Designing a minibinder against an SHSP domain protein

The target is an SHSP domain-containing protein from Chloroflexota.

Target sequence: MQEQAKVQHIPIKMYRTTDRLMIAAPMPGLQPEDITAQIFEDQRLVVKGDLRGMLKDIKELLIDEWSVGGYYREIELPVPVDGVNANVNYGNGVLVIAFPLSAQTQPATLKLHKTGPDRGEHAGTSGHPTQKTN

Starting binder sequence: GEYNMGFHFNNDRDFYEYIMTTIDIYFEALGYDEEELEEFKEELSQLDYENFAEEFSQMDEDEFPEEIVEVIEDLVEAYQEQLLNQ

A model of the two together, with the target as the first chain:
Amino acid sequence: MQEQAKVQHIPIKMYRTTDRLMIAAPMPGLQPEDITAQIFEDQRLVVKGDLRGMLKDIKELLIDEWSVGGYYREIELPVPVDGVNANVNYGNGVLVIAFPLSAQTQPATLKLHKTGPDRGEHAGTSGHPTQKTN
Amino acid sequence: GEYNMGFHFNNDRDFYEYIMTTIDIYFEALGYDEEELEEFKEELSQLDYENFAEEFSQMDEDEFPEEIVEVIEDLVEAYQEQLLNQ
């Protein structure tokens, strides 16, 4: 058991749109599989992230305010939400959760969708084979 | 536990609002300044939200941050898949 692993308190922005409760959490340095997000019947949202952060070839580490053991946030939502129909994406280092408003909170484990750049992946070829060299 | 259903948008206006809200978040995360964000949002606000996907595809993408364009394109694809499945 490592006593030195510390959990960063995730700052969040929470606000309402017309039909949804929006939550944005900066959690840079993760992949979707590093993130666990759940909304419970008692309206608690719990978000966790395991930080991978292993910088290579460090000659001298001078300040390290980001390298702790991971991200954690637990918060009671101010209104009931529909966790089953929540939109959840992670991209550009930010987790974005959009809950439809509901009369009663519907709990769920939230399925994450990666959005934005795939780190240099050429995912879509716009042409047929005749466009490759032609 | 039970997993949620994936992306769901109630209608064109809900989808458009989701795009605009998401852009705010990502501009802040990527460190773009407020003027760049407002210019980008102004251009998007001129689009007909009932035809967002088609009108966005006709915009000049050279002036837009690539990271944001890719997010919008991913969300458009998700919404178009939803519309095809009714």
């Amino acid at each position: 058991m490592q006593e030195q692993a510390k959990v960063q308190h995730i700052p969040i922005k929470m606000y309402r749109t017309t039909d949804r409760l929006m939550i944005a959490a900066p959690m840079p340095g993760l992949q979707p599989e590093d993130i666990t997000a759940q909304i419970f019947e008692d309206q608690r949202l719990v978000v966790k992230g395991d930080l991978r952060g292993m910088l290579k070839d460090i000659k001298e580490l001078l300040i390290d305010e980001w390298s702790v053991g991971g991200y954690y946030r637990e918060i009671e939502l101010p209104v009931p939400v529909d966790g089953v129909n929540a939109n959840v994406n992670y991209g550009n280092g930010v987790l974005v959760i959009a809950f439809p408003l509901s009369a009663q909170t519907q709990p769920a484990t939230l399925k994450l969708h990666k959005t934005g750049p795939d780190r240099g992946e050429h995912a879509g070829t716009s042409g047929h084979p005749t466009q490759k060299t032609n | 536990g039970e997993y949620n259903m994936g992306f769901h948008f109630n209608n064109d206006r809900d989808f458009y609002e989701y795009i605009m809200t998401t852009i705010d978040i990502y501009f802040e995360a990527l460190g773009y300044d407020e003027e760049e964000l407002e210019e980008f949002k102004e251009e998007l606000s001129q689009l007909d939200y009932e035809n967002f996907a088609e009108e966005f595809s006709q915009m000049d993408e050279d002036e837009f941050p690539e990271e944001i364009v890719e997010v919008i394109e991913d969300l458009v694809e998700a919404y178009q898949e939803q519309l095809l499945n009714q």

All structures and binding outcomes here are computational predictions, and none has been measured.

Trial 1 makes three swaps in the starting binder: H8K, T22M and L37K. H8, in the N-terminal loop, hydrogen-bonds through its backbone to the target's R20 and N87. T22, in helix 1, grazes target N89, and L37, in helix 2, has no stable contact. The variant outperforms the start in silico by a wide margin and becomes the baseline.

K8 keeps the backbone bonds, K37 stays off the target, and the binder's new M22 packs against the target's M22 and V96. As the pose shifts, binder Y18 reaches target R20 and binder I25 reaches target Y15, while binder residues 2 to 4 lose contacts with target T109 and V84. Covering a hydrophobic strand surface with methionine is a plausible source of the gain, though the swaps are not tested separately.

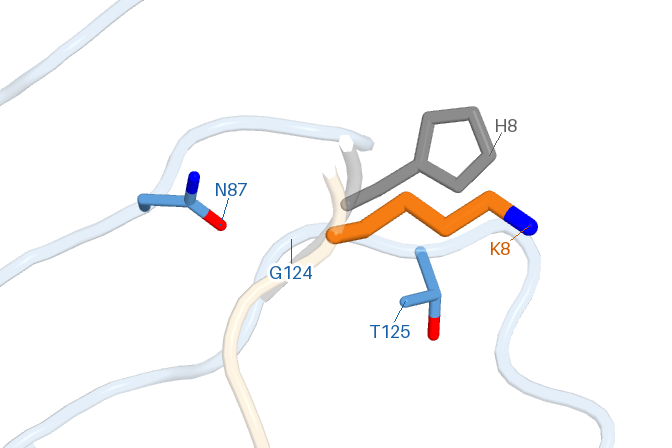
H8K near target N87, G124 and T125, with the old side chain in gray, the new one in orange and target residues in blue. In every panel, a dashed line is a polar contact in that particular model; the text counts only contacts that most of the models share.

Trial 2 tests E2V near the binder's N-terminus, where the glutamate now has no lasting contact with the target. The swap is predicted to improve binding and is carried forward. V2 only brushes target Y90, and binder Y26 gains packing against target G91 in the shifted pose. An uncharged residue may settle more easily here, but so light a contact explains little.

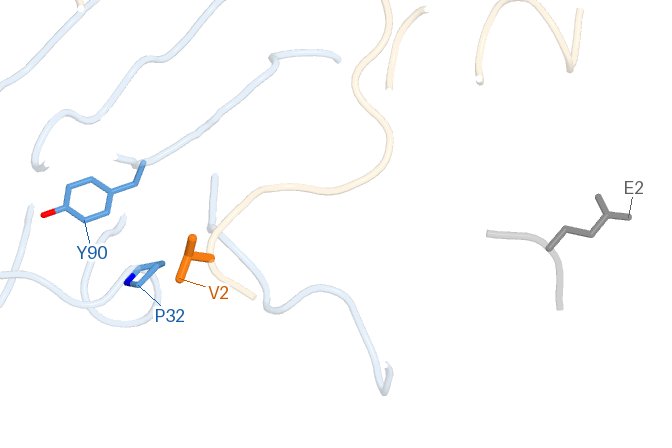
E2V with target P32 and Y90.

Trial 3 combines N10K, T21V and Y26N. The binder's loop residue N10 hydrogen-bonds to target D19. In helix 1, T21 packs against target Y15 and M22, while Y26 lies against target G91 and N92 and hydrogen-bonds to the G91 backbone. Together the swaps are predicted to be beneficial, and all three enter the baseline.

K10 forms a salt bridge with D19, V21 retains the threonine's packing, and N26 hydrogen-bonds to N92. The pose also moves, giving binder D24 a hydrogen bond to target Y15 and binder I25 a contact with target V94, while binder F7 and E28 lose some packing. Each swap makes chemical sense: lysine complements an acid, valine removes a hydroxyl from a largely nonpolar site, and asparagine suits a polar loop. Their separate shares remain unknown.

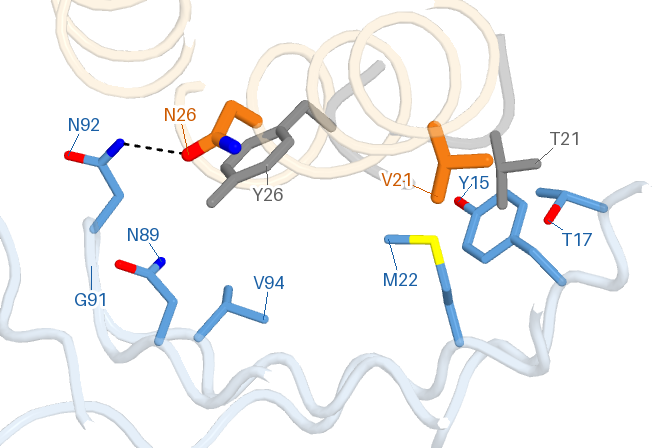
Y26N and T21V among target Y15, M22, G91, N92 and V94.

Trial 4 introduces I25M in helix 1, where the isoleucine sits against the target's Y15, A24, V94 and V96. This variant underperforms in silico and is set aside. M25 reaches target K13 but gives up V96, and the binder's N-terminal loop rearranges its contacts. The compact, branched isoleucine probably fills this hydrophobic patch better than a long, flexible chain.

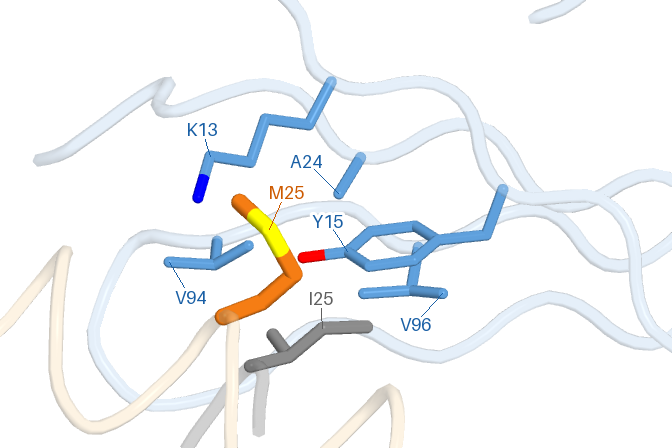
I25M with target K13, Y15, A24, V94 and V96.

Trial 5 makes the swap K10S. The binder's lysine packs against target D19 and forms a salt bridge with it. Serine is predicted to be strongly deleterious, and the baseline stands. No reliable pose emerges, so new contacts cannot be read. A short, neutral side chain presumably offers D19 neither the reach nor the charge of lysine.

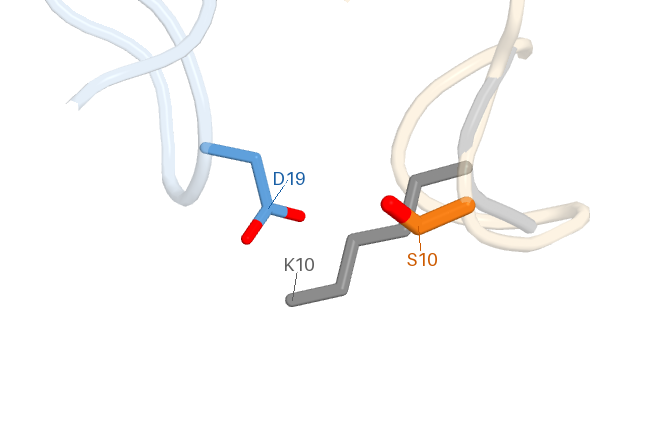
K10S beside target D19, overlaid on the baseline pose.

Trial 6 tries K10L, replacing the same partner of target D19. It is predicted to impair binding severely, again without a dependable pose, and is dropped. Leucine offers packing surface but no polar group. Since asparagine served here in earlier baselines, the likely requirement is a polar group that can reach D19, with a positive charge especially suitable.

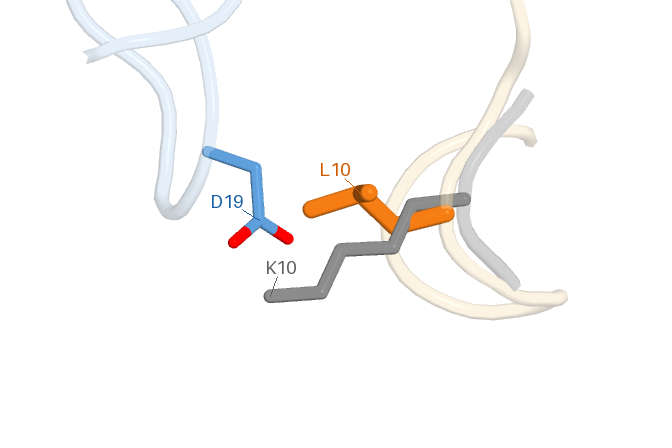
K10L beside target D19, overlaid on the baseline pose.

Trial 7 tests A29G in helix 1, at an alanine that only skims target N92 and V94. The swap is predicted to destabilize the complex greatly and is discarded. The binder has no well-defined placement. Such faint contacts hardly account for the loss, but glycine favors helices much less than alanine and may loosen this end of the binding helix.

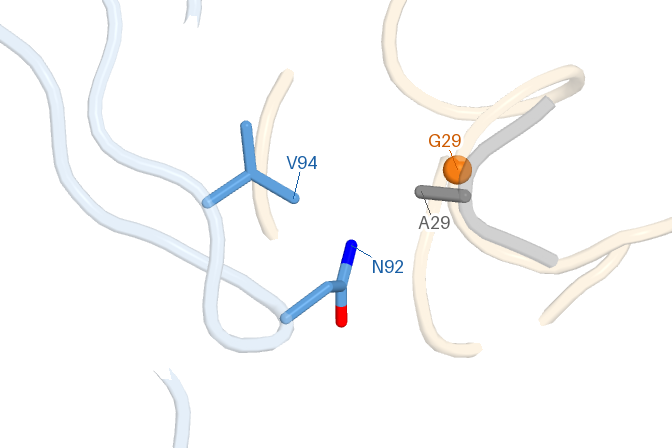
A29G near target N92 and V94.

Trial 8 brings together F9L, Y18F and D74T. The binder's loop residue F9 lightly touches target R20 and N87. Y18, in helix 1, packs against target R20, M22, N87 and A98, and D74, in helix 4, forms a salt bridge with target R119. The combination falls far below the baseline in silico and is not kept. It yields no trustworthy pose. Losing the F9 ring, the Y18 hydroxyl or the D74 charge could each contribute.

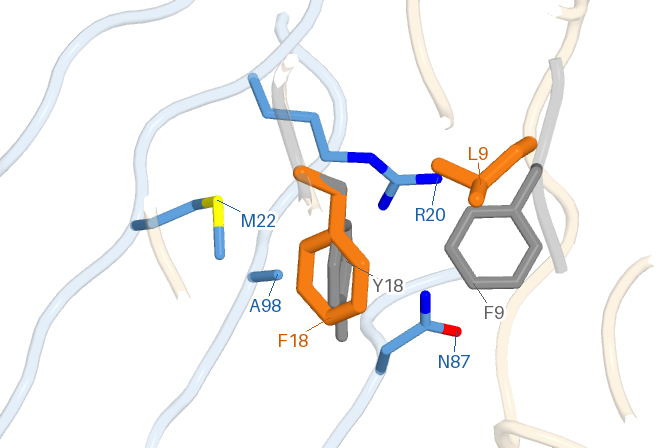
Y18F and F9L near target R20, M22, N87 and A98, overlaid on the baseline pose.

Trial 9 changes helix 1 with V21L, E28L and L30F. Binder V21 rests on target Y15 and M22, E28 pairs with target K13, and L30 packs against target N92. The set is predicted to be highly deleterious, leaving the baseline unchanged. With no convincing pose, the cause is uncertain. Two packing residues grow and a salt bridge is removed, so crowding and lost charge pairing are both candidates.

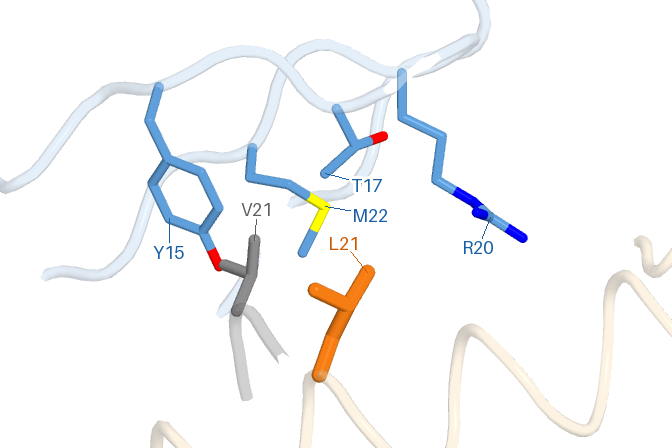
V21L with target Y15, T17, R20 and M22.

Trial 10 makes the single swap V21I, at the binder valine that contacts target Y15 and M22. Although it adds just one carbon, it is predicted to impair binding sharply and is rejected. In the shifted pose, I21 touches M22 but no longer Y15, and binder D24 loses its hydrogen bond to Y15. The site seems sized for valine or threonine, with extra bulk displacing the helix from the tyrosine.

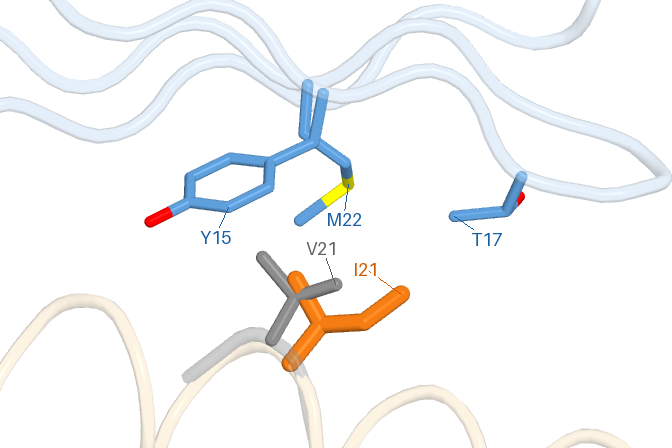
V21I with target Y15, T17 and M22.

Trial 11 applies K8P, R13M and A29V. Binder K8 makes backbone hydrogen bonds to target R20 and N87 and packs against target H128. In helix 1, R13 grazes target T18, and A29 grazes target N92 and V94. The variant underperforms badly in silico, so the baseline stays.

P8 keeps the bond to R20 but merely packs against N87, consistent with proline's lack of a backbone NH. M13 makes no stable contact, and V29 packs against V94. The pose shifts, and binder D24 loses its hold on target Y15. Either lost hydrogen bond could matter, and no single swap can be blamed.

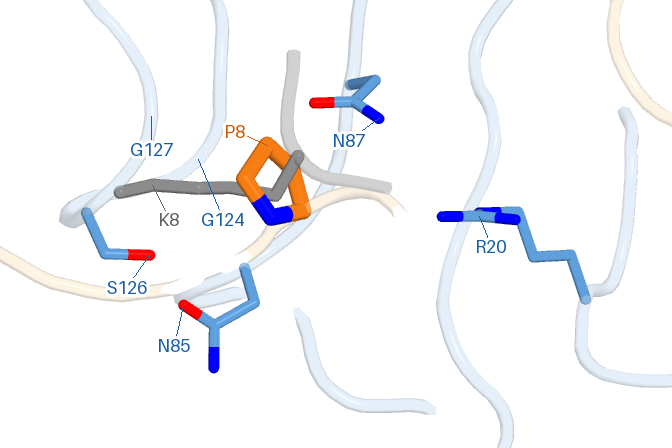
K8P near target R20, N85, N87 and S126.

Trial 12 combines G6M, K8F and D74N. The binder's loop residue G6 lies in light contact with target N87, S126 and H128. K8 holds target R20 and N87 through its backbone and touches H128, while D74 pairs with target R119. These swaps are predicted to destabilize the complex severely and are not retained. No credible pose is found. Larger hydrophobic side chains may disturb the loop's fit beside N87, though the simultaneous change at position 74 clouds that inference.

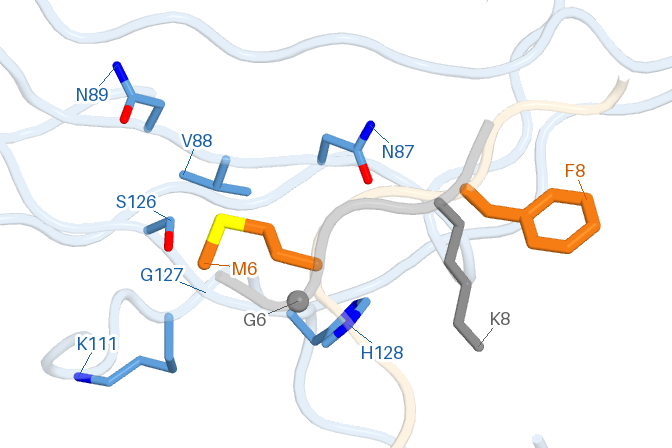
K8F and G6M near target N87, N89, S126 and H128, overlaid on the baseline pose.

Trial 13 alters the same loop with M5G, F7L and K8H. The backbone of binder M5 hydrogen-bonds to target S126, F7 packs against target N87, N89 and S126, and K8 contacts target R20, N87 and H128. The prediction is strongly deleterious, and the variant is dropped. Its placement is unresolved. Histidine made the same backbone bonds in the starting design, so added flexibility at position 5 or the missing ring at 7 may matter more, although a contribution from K8H cannot be excluded.

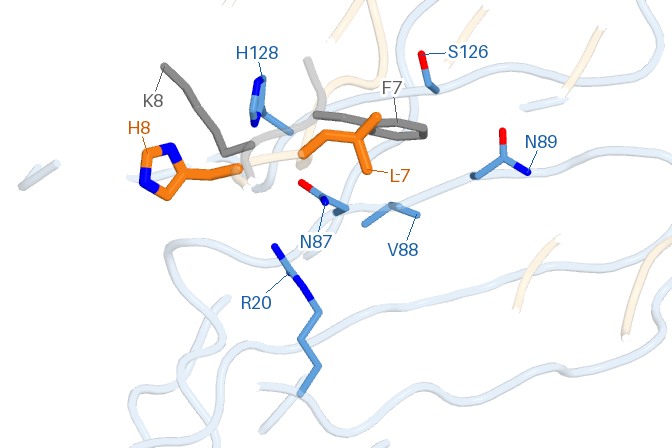
F7L and K8H near target R20, N87, N89 and S126, overlaid on the baseline pose.

Trial 14 tests V21A, N26F and L30I in helix 1. Binder V21 packs against target Y15 and M22, N26 hydrogen-bonds to target N92, and L30 leans on that same asparagine. The trio is predicted to impair binding greatly and is set aside. There is no reliable pose to inspect. Alanine may underfill the site at 21, and phenylalanine cannot replace the side-chain hydrogen bond at 26, but the effects cannot be separated.

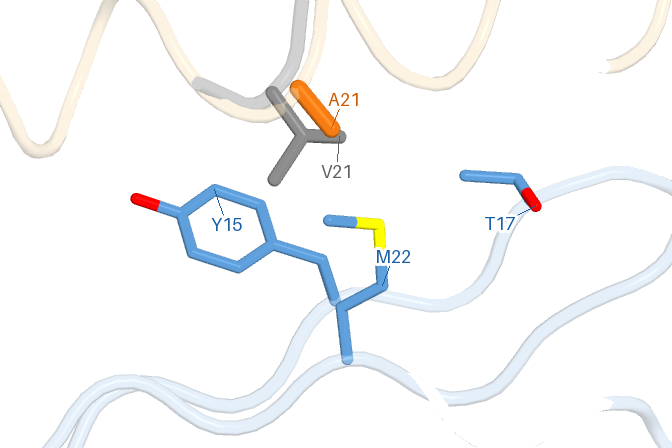
V21A with target Y15, T17 and M22, overlaid on the baseline pose.

Trial 15 makes the swap D74E in helix 4, where the aspartate forms a salt bridge with target R119. It is predicted to be neutral, and the baseline keeps D74. In the shifted pose, E74 loses that bridge and sits near the like-charged target E121. The bridge therefore seems dispensable, which cautions against blaming its loss alone in trials 8 and 12.

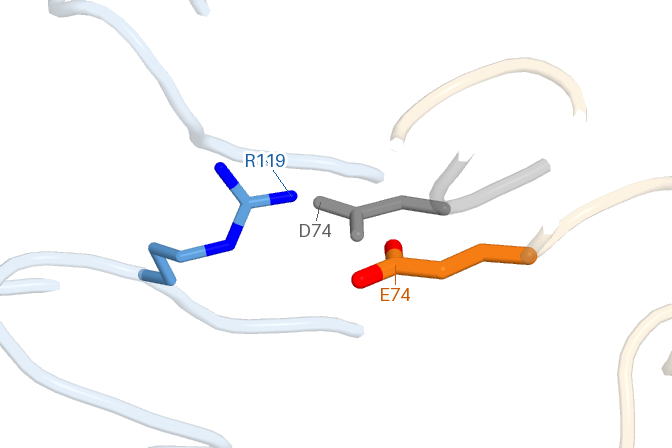
D74E with target R119.

Trial 16 introduces F9K, at a binder loop residue that makes only glancing contact with target R20 and N87. Lysine underperforms heavily in silico and is not adopted. The complex has no well-defined pose. The ring may support the binder's own loop, an idea also compatible with the variant containing F9L, and a positive charge near R20 could add repulsion.

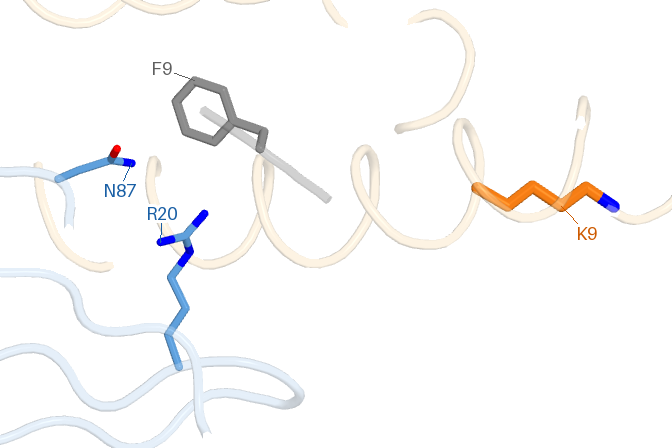
F9K near target R20 and N87, overlaid on the baseline pose.

Trial 17 combines E28G, L30Q and D74W. The binder's E28 and D74 form salt bridges with target K13 and R119, respectively, and L30 packs against target N92. The swaps are predicted to destabilize the complex greatly, and none is kept. No dependable pose results. Glycine removes the partner of K13 and may weaken helix 1, while glutamine's polarity and tryptophan's bulk are further possible causes.

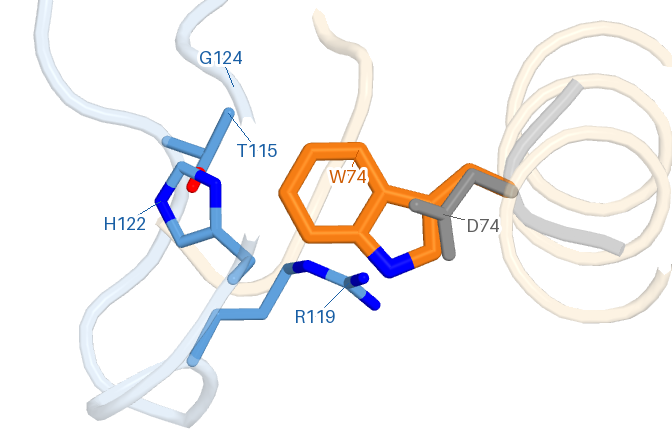
D74W near target T115, R119, H122 and G124, overlaid on the baseline pose.

Trial 18 tests E28D, shortening the helix 1 residue that forms a salt bridge with target K13. The swap is predicted to be beneficial and joins the baseline. D28 preserves the bridge as the pose adjusts. The shorter acid may hold the lysine with less flexibility, though the contacts alone do not explain the gain.

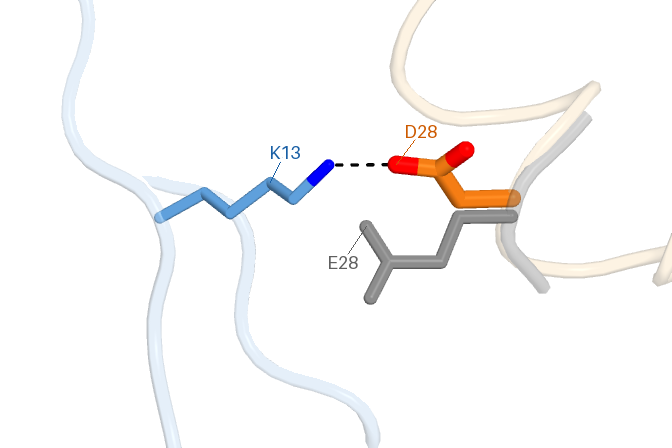
E28D with target K13.

This design is the best overall and far outperforms the start in silico, with a confidently predicted interface. It carries E2V, H8K, N10K, T21V, T22M, Y26N, E28D and L37K.

Final binder sequence: GVYNMGFKFKNDRDFYEYIMVMIDINFDALGYDEEEKEEFKEELSQLDYENFAEEFSQMDEDEFPEEIVEVIEDLVEAYQEQLLNQ

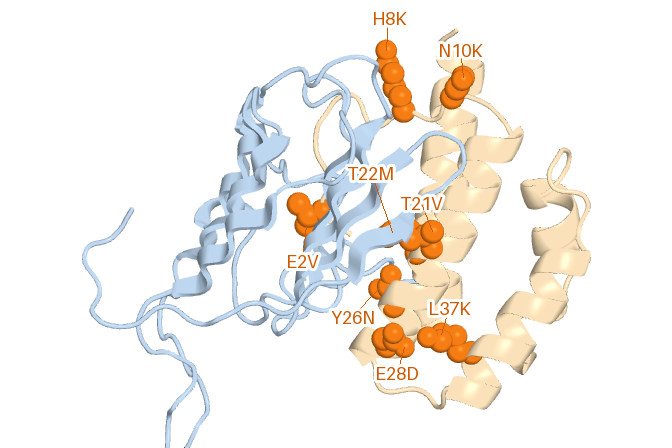
The final complex, with the target in pale blue, the binder in pale orange and side chains that differ from the start as orange spheres.

Against this target, the predictions favor a helix that fits closely over the strand residues Y15, M22, A24, V94, V96 and A98. On the binder, that means a small branched valine at 21 and isoleucine at 25. Tyrosine at 18 and methionine at 22 complete the packing, although neither is tested alone.

Around this patch, the favored side chains are polar and complementary. Binder K10 pairs with target D19, D14 with target R20, and both D24 and D28 with target K13. Binder D24 also hydrogen-bonds to target Y15, E17 to target T18, and N26 to target N92. The binder's N-terminal loop makes backbone hydrogen bonds along target N87 to Y90, and the predictions favor valine over glutamate at 2 and keeping phenylalanine at 9.

The clearest things to avoid, by these predictions, are extra bulk at binder position 21, methionine at 25, glycine at 29, lysine at 9, and a residue at 10 that cannot offer D19 a polar contact. Combined swaps across positions 5 to 8 also fare poorly, while the salt bridge from position 74 appears optional.